A lysine on a helix of the target, a bacterial GIY-YIG domain-containing protein, places a positive charge beside a patch of leucines and valines. A nanobody is modelled against this surface. Every effect on binding described here is estimated from computed structures, and none has been tested by experiment.

Target sequence: MKVFVYIVKCVDNSLYTGISKNLKNRLWQHNNSKLVAKSLRGKLPVVLVYSETHKTMGEALKRESEIKSWRREKKLKLINSLH

Starting nanobody: QVQLQESGGGLVQAGGSLRLSCAASERSVELVLAGWYRQAPGKEREFVATIDWGGRTNYADSVKGRFTISRDNAKNTVYLQMNSLKPEDTAVYYCAANIERSDYLRPYWGQGTQVTVSS

A model of the two together, with the target as the first chain:
């Protein structure tokens, strides 16, 4: 099982952290459909700026929560990492 | 490793045109979402245009009607046609792409190309 924890950048430069089993489809949903996350409405298009994988939903949810708790500067350090 | 390389920047008079290109270093990858962003001195990098793998485009309001994004999937290349250029368009232009490889979707950025529009 492969679960993505990801960060997208909005048109206003804000960052959004999310989770998906199918990241390509989720990115399309945000940019092209009514299935966009409510907090992203008005800030489209979004572009993927970071992704990582986890083997379980439980691991991915813990990681997503951790990243969401960070200040912007720490999120940017993750995004700019060499991986 | 996949790399993005921009070209086509330069100096141009107001009202002129430039065409930027952005090529991915490998042909076996899929450009899922590609686009252009720009950064003027002292400002944050801002969205210019995107194009997805189905050809749907989005533009910043400041460039609508003047800029056109397009792609050539056979060459893994994205283009930005910039017409009716204004001094306000002066910036470093960055190519960005979300590239799928082996079921991994990852972000890539180019090094940037300078566009300078003089009055």

Numbering runs sequentially along each chain, with no antibody scheme, making that lysine K24. Each trial mutates the parent sequence, the best nanobody so far.

## Trial 1: E30I

E30, in CDR1, forms a salt bridge with target K24. Does E30I improve predicted binding?

Prediction: No, it makes binding far worse. The variant cannot be placed confidently on the target. Isoleucine has no charge to offer the lysine, so losing the salt bridge is the likely cause.

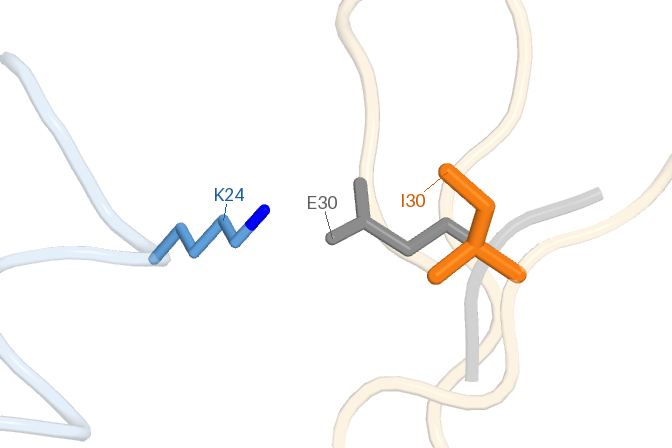
E30I beside target K24, with the old side chain gray, the new one orange and target residues blue. In every panel, a dashed line is a polar contact in that particular model; a bond that most other predictions lack is treated as absent in the text.

## Trial 2: Y104N

Y104, in CDR3, rests against target T53. Assume Y104N is introduced. Is binding predicted to drop?

Prediction: No, it is predicted to rise sharply. N104 trades the T53 contact for a hydrogen bond to target K2, suggesting that a compact polar group suits this spot better than an aromatic ring. Y104N enters the parent sequence.

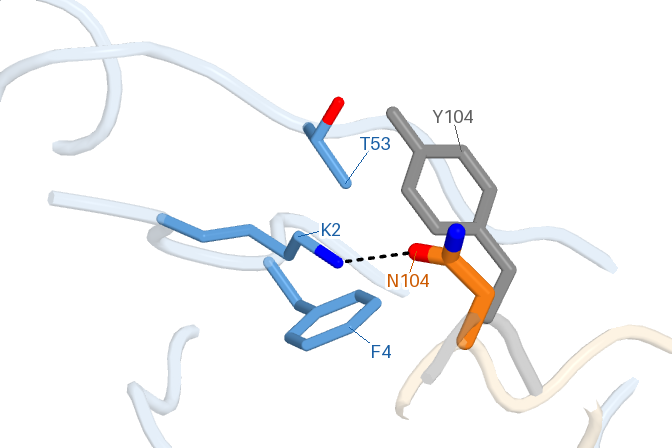
Y104N with target K2, F4 and T53.

## Trial 3: D103G

D103, in CDR3, only grazes target K2 and F4. Is the D103G variant a stronger predicted binder than the parent sequence?

Prediction: No, it is about equivalent. Glycine grazes the same residues, and binder E100 regains a salt bridge with target K24 seen in the starting design. The aspartate appears to contribute little, and the mutation is not kept.

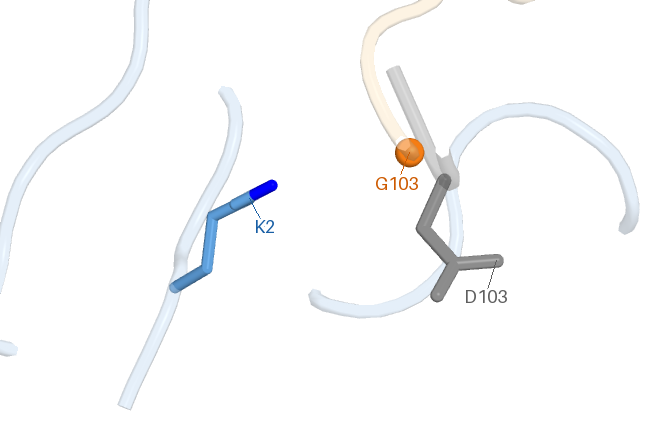
D103G with target K2.

## Trial 4: W53Y

W53, in CDR2, now lightly brushes target W28. What is the expected net effect of W53Y on binding?

Prediction: A large net loss, with no reliable bound arrangement. So faint a contact does not explain the result, though the larger ring may help shape the loop.

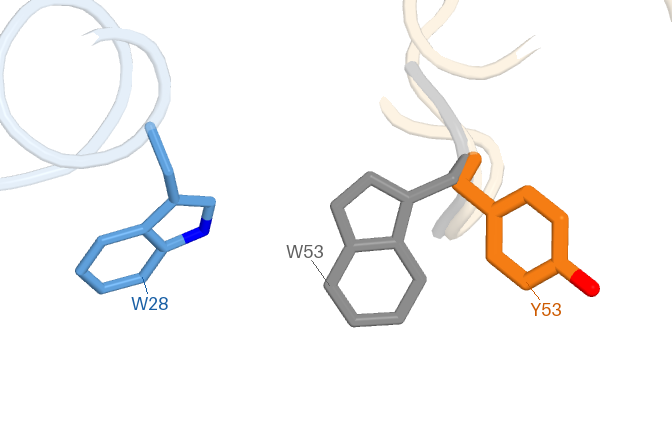
W53Y laid onto the parent's pose, with target W28.

## Trial 5: P107A

P107, in CDR3, lies against L48, V49 and Y50 on a target strand. Does P107A improve modelled binding?

Prediction: No, it makes binding much worse, and the nanobody's placement becomes uncertain. Proline supplies nonpolar surface and restricts the backbone, so alanine probably sacrifices both packing and loop rigidity.

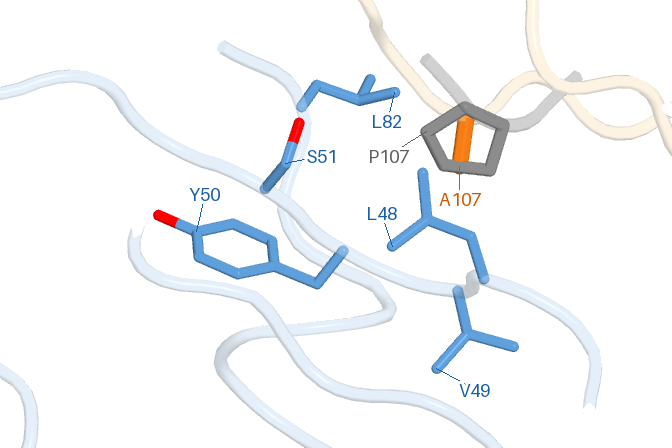
P107A with target L48, V49, Y50, S51 and L82.

## Trial 6: T50D

T50, in CDR2, makes marginal contact with target P45. If T50D is introduced, is binding predicted to drop?

Prediction: Yes, steeply. No convincing complex emerges. One plausible reason is that aspartate brings a charge toward a proline, which cannot compensate it for the water it sheds.

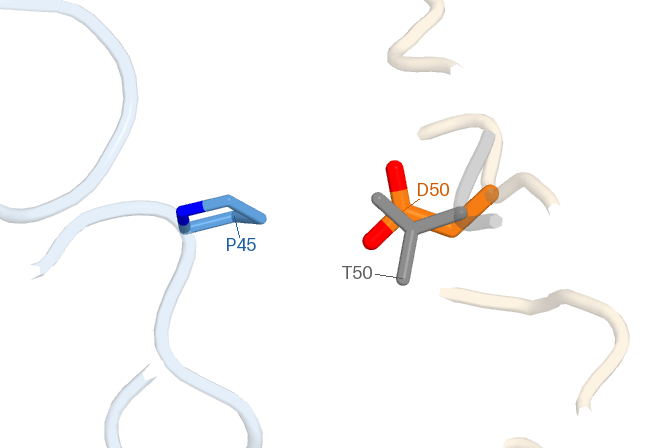
T50D with target P45.

## Trial 7: L105F

L105, in CDR3, nestles against target L23, K24 and L48, while its backbone hydrogen-bonds to target S51. Is the L105F variant expected to bind more strongly than the parent sequence?

Prediction: No, far more weakly. Its position on the target is unresolved. Phenylalanine is also hydrophobic, so shape is the likely problem: a broad ring may crowd this space and pull the backbone away from S51.

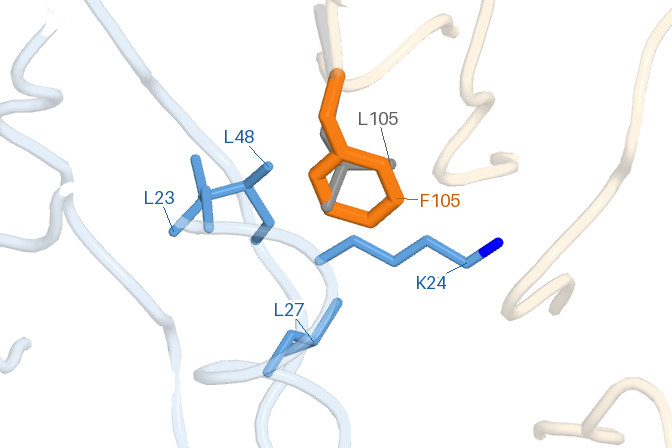
L105F with target L23, K24, L27 and L48.

## Trial 8: L33W

L33, in CDR1, sits against target L27 and V47. What is the net effect of L33W on computed binding?

Prediction: A large net loss. The variant has no dependable docking position, probably because tryptophan is too bulky for a space that leucine already fills.

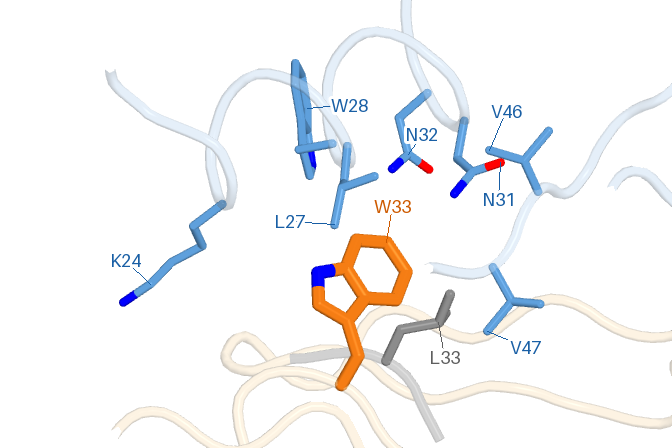
L33W with nearby target residues, including L27, W28 and V47.

## Trial 9: E30T

The parent sequence still pairs E30 with target K24. Does E30T improve predicted binding?

Prediction: No, it makes binding far worse. T30 holds no stable contact with the target. Since polar threonine and nonpolar isoleucine both fare badly, this position seems to need glutamate's charge and reach.

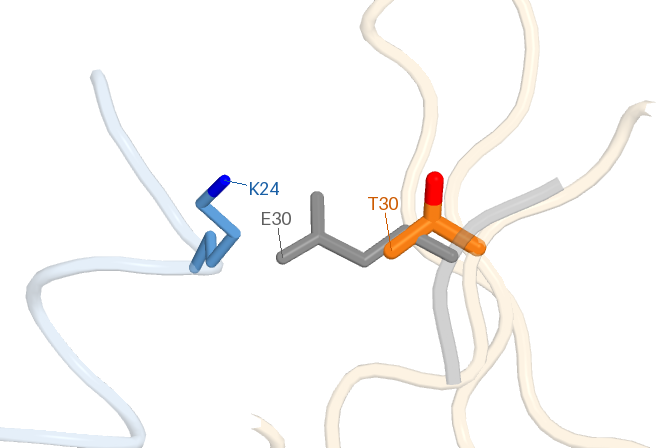
E30T with target K24.

## Trial 10: N58L

N58, in CDR2, leans on target P45. Assume N58L is introduced. Is binding predicted to drop?

Prediction: Yes, by a wide margin. Yet leucine still meets P45, and binder E100 gains its salt bridge with target K24. These contacts leave the loss unexplained.

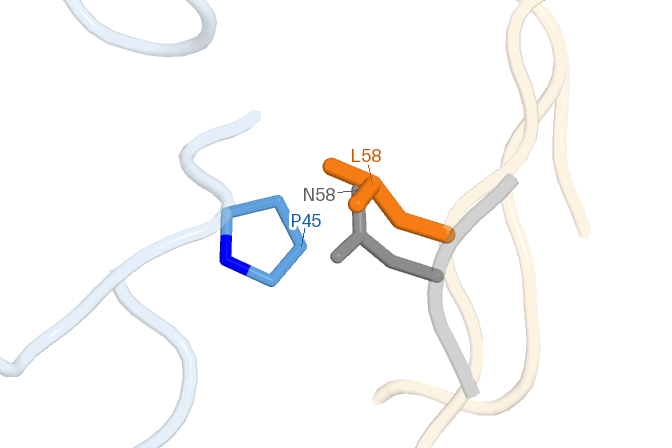
N58L with target P45.

## Trial 11: D52S

D52, in CDR2, just reaches target N32. Is the D52S variant a stronger predicted binder than the parent sequence?

Prediction: No, much weaker, and its binding geometry is uncertain. The slight original contact offers little explanation. Serine may remove an interaction that supports the loop while adding nothing against the target.

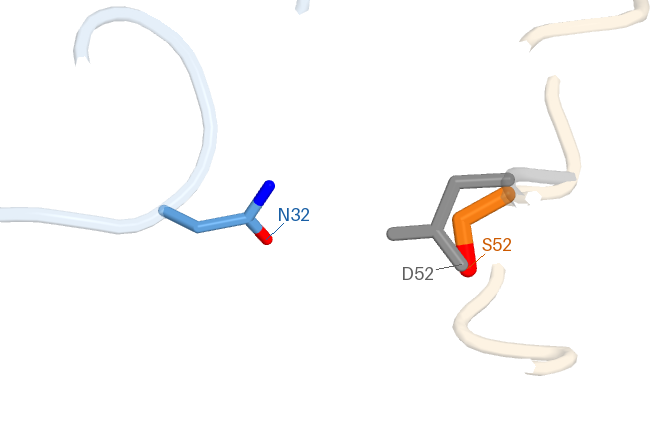
D52S laid onto the parent's pose, with target N32.

## Trial 12: N98D

N98, in CDR3, fits against target L27 and L48 and hydrogen-bonds to the L48 backbone. What net effect is N98D expected to have on binding?

Prediction: A large net loss, without a trustworthy pose. Aspartate has nearly the same shape but lacks the amide's hydrogen-bond donor. It probably breaks the backbone bond and leaves a charge among leucines.

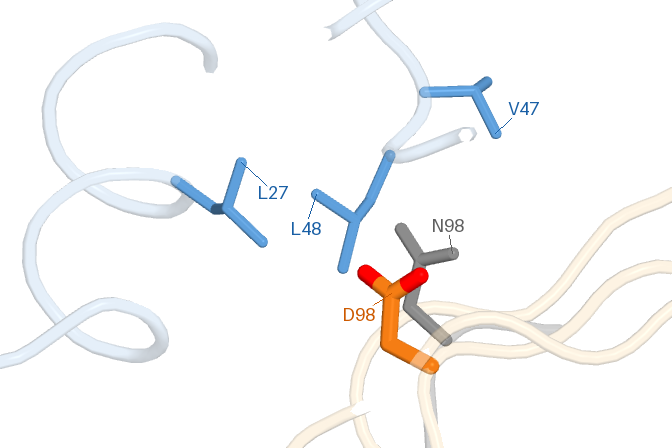
N98D with target L27, V47 and L48.

## Trial 13: L33Y

Binder L33 contacts both L27 and V47 of the target. Does L33Y improve modelled binding?

Prediction: No, it makes binding much worse. Y33 keeps L27 but loses V47. Binder N98 also loses its contact with L27, although E100 gains the salt bridge to target K24. The ring seems to disturb the packing around it.

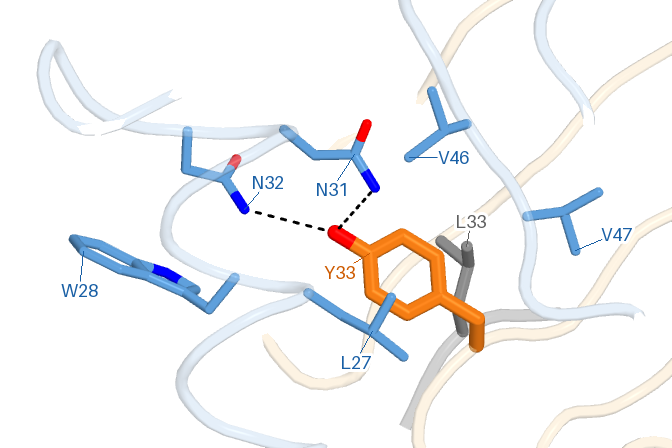
L33Y with nearby target residues, including L27, V46 and V47.

## Trial 14: N98F

Binder N98 combines packing against target L27 and L48 with a bond to the L48 backbone. Suppose N98F is introduced. Is binding predicted to drop?

Prediction: Yes, heavily. No well-defined complex results. Although phenylalanine might suit the leucines chemically, its side chain cannot make the hydrogen bond and is probably too large.

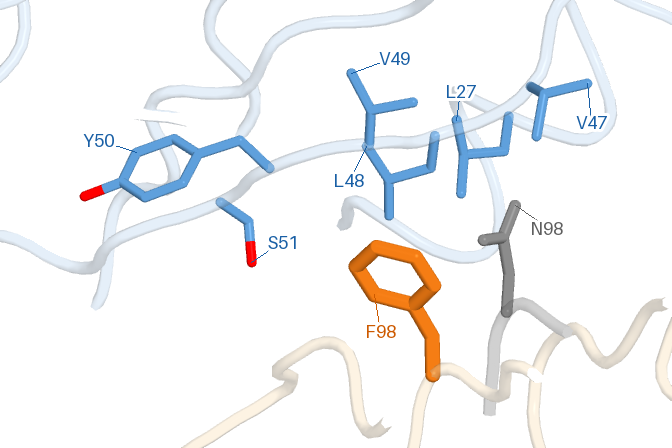
N98F with target L27 and V47 through S51.

## Trial 15: D52W

Binder D52 has only its glancing contact with N32, a helical residue of the target. Is the D52W variant expected to bind more strongly than the parent sequence?

Prediction: Yes, more strongly. W52 lies against target L27, W28 and N31. Binder E100 gains the salt bridge with target K24, while binder L33 gives up L27. The broad indole likely helps by covering helical surface that aspartate and serine cannot reach. D52W joins Y104N in the parent sequence.

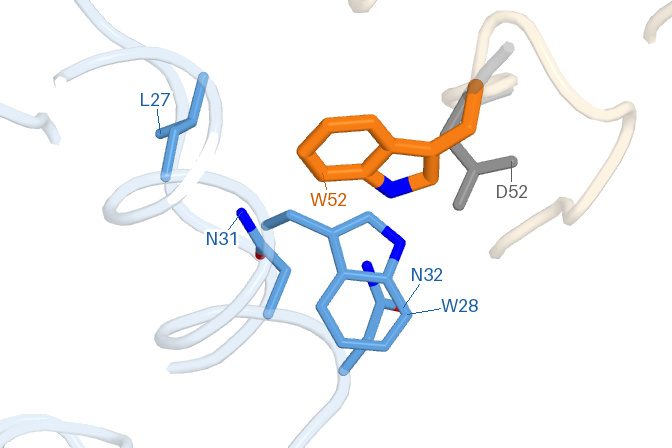
D52W with target L27, W28, N31 and N32.

## Trial 16: N104S

Binder N104 hydrogen-bonds to target K2. What is the net effect of N104S on computed binding?

Prediction: A large net loss. The variant cannot be positioned with confidence. Being small and polar is apparently insufficient here, and serine may be too short to reproduce asparagine's bond.

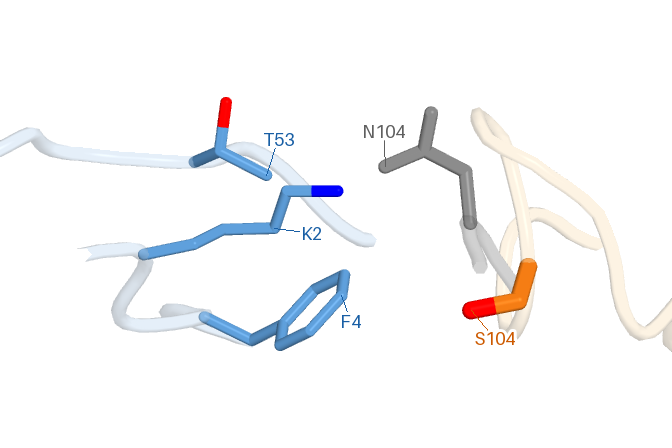
N104S laid onto the parent's pose, with target K2, F4 and T53.

## Trial 17: N98K

With W52 present, binder N98 still touches target L27 and L48 and bonds to the L48 backbone. Does N98K improve predicted binding?

Prediction: No, it makes binding far worse, leaving the pose in doubt. Lysine is long and charged, a probable mismatch for these leucines. Together with aspartate and phenylalanine, it points to a need for a small neutral amide.

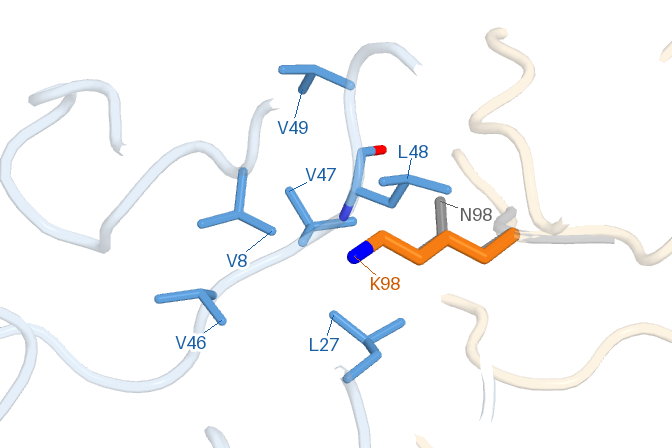
N98K with target V8, L27 and V46 through V49.

## Trial 18: L33Y alongside W52

Now that binder W52 covers target L27, L33 packs only against target V47. Assume L33Y is introduced in this setting. Is binding predicted to drop?

Prediction: Yes, sharply again. Y33 keeps V47 and hydrogen-bonds to the backbone of target V46, and binder E44 gains a salt bridge with target R72. However, packing is lost between binder N98 and target L27, and between binder E100 and target K24. The new polar contacts apparently cannot repay the disruption caused by the ring.

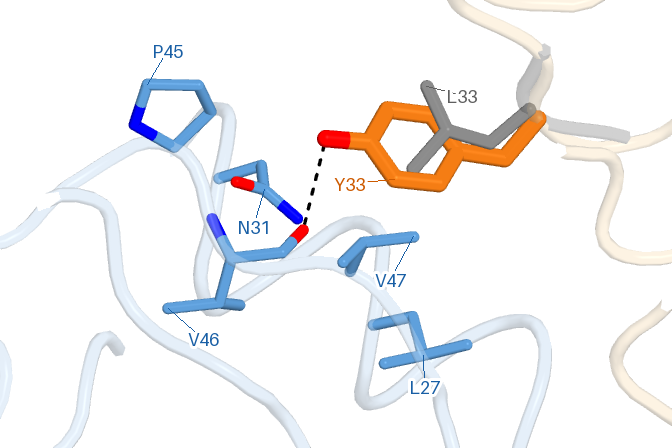
L33Y with target L27, N31, P45, V46 and V47.

## Trial 19: R101I

R101, in CDR3, makes no lasting contact with the target. Is the R101I variant a stronger predicted binder than the parent sequence?

Prediction: Yes, stronger. I101 also stays clear of the target, so direct contacts do not explain the gain. Isoleucine might favor a useful loop shape, or removing a positive charge might ease the approach to a lysine-rich target. R101I is kept.

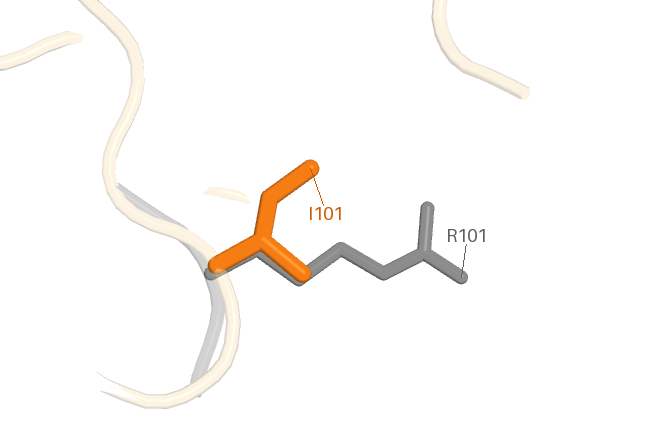
R101I, with no target residue close enough to be drawn.

## What the predictions favor

The best design carries D52W, R101I and Y104N. It is predicted to bind far better than the starting nanobody, and its interface is modelled with confidence.

Final sequence: QVQLQESGGGLVQAGGSLRLSCAASERSVELVLAGWYRQAPGKEREFVATIWWGGRTNYADSVKGRFTISRDNAKNTVYLQMNSLKPEDTAVYYCAANIEISDNLRPYWGQGTQVTVSS

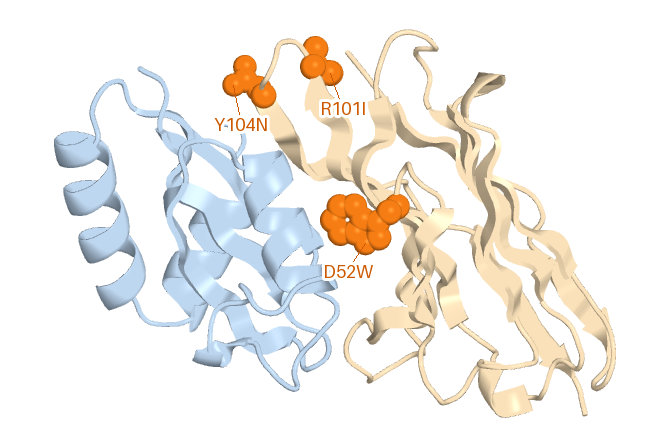
The final complex, with the target pale blue, the binder pale orange and side chains that differ from the start as orange spheres.

The predictions favor closely fitting nonpolar side chains over the target's leucines and valines: binder L33 against V47, L105 against L23, K24 and L48, and P107 along L48 to Y50. A large aromatic is welcome at binder position 52, where tryptophan covers target L27, W28 and N31.

The favored polar contacts are specific. Binder glutamates E30 and E100 pair with target K24, although only E30 is tested by mutation. Asparagine is preferred at binder positions 98 and 104, bonding to the target's L48 backbone and K2 respectively. Other contacts persist untested: binder V32 with target K24, R56 with N32, and, from the framework, Y37 with V47, F47 with V11 and P45, and E44 and R45 with N13.

The predictions argue against aromatic rings at binder positions 33, 98 and 105, a charge at 98, aspartate at 50, serine at 52 or 104, and removal of the E30 charge or the P107 ring. They also favor keeping W53 and N58 and placing isoleucine at 101, for reasons the contacts alone do not reveal.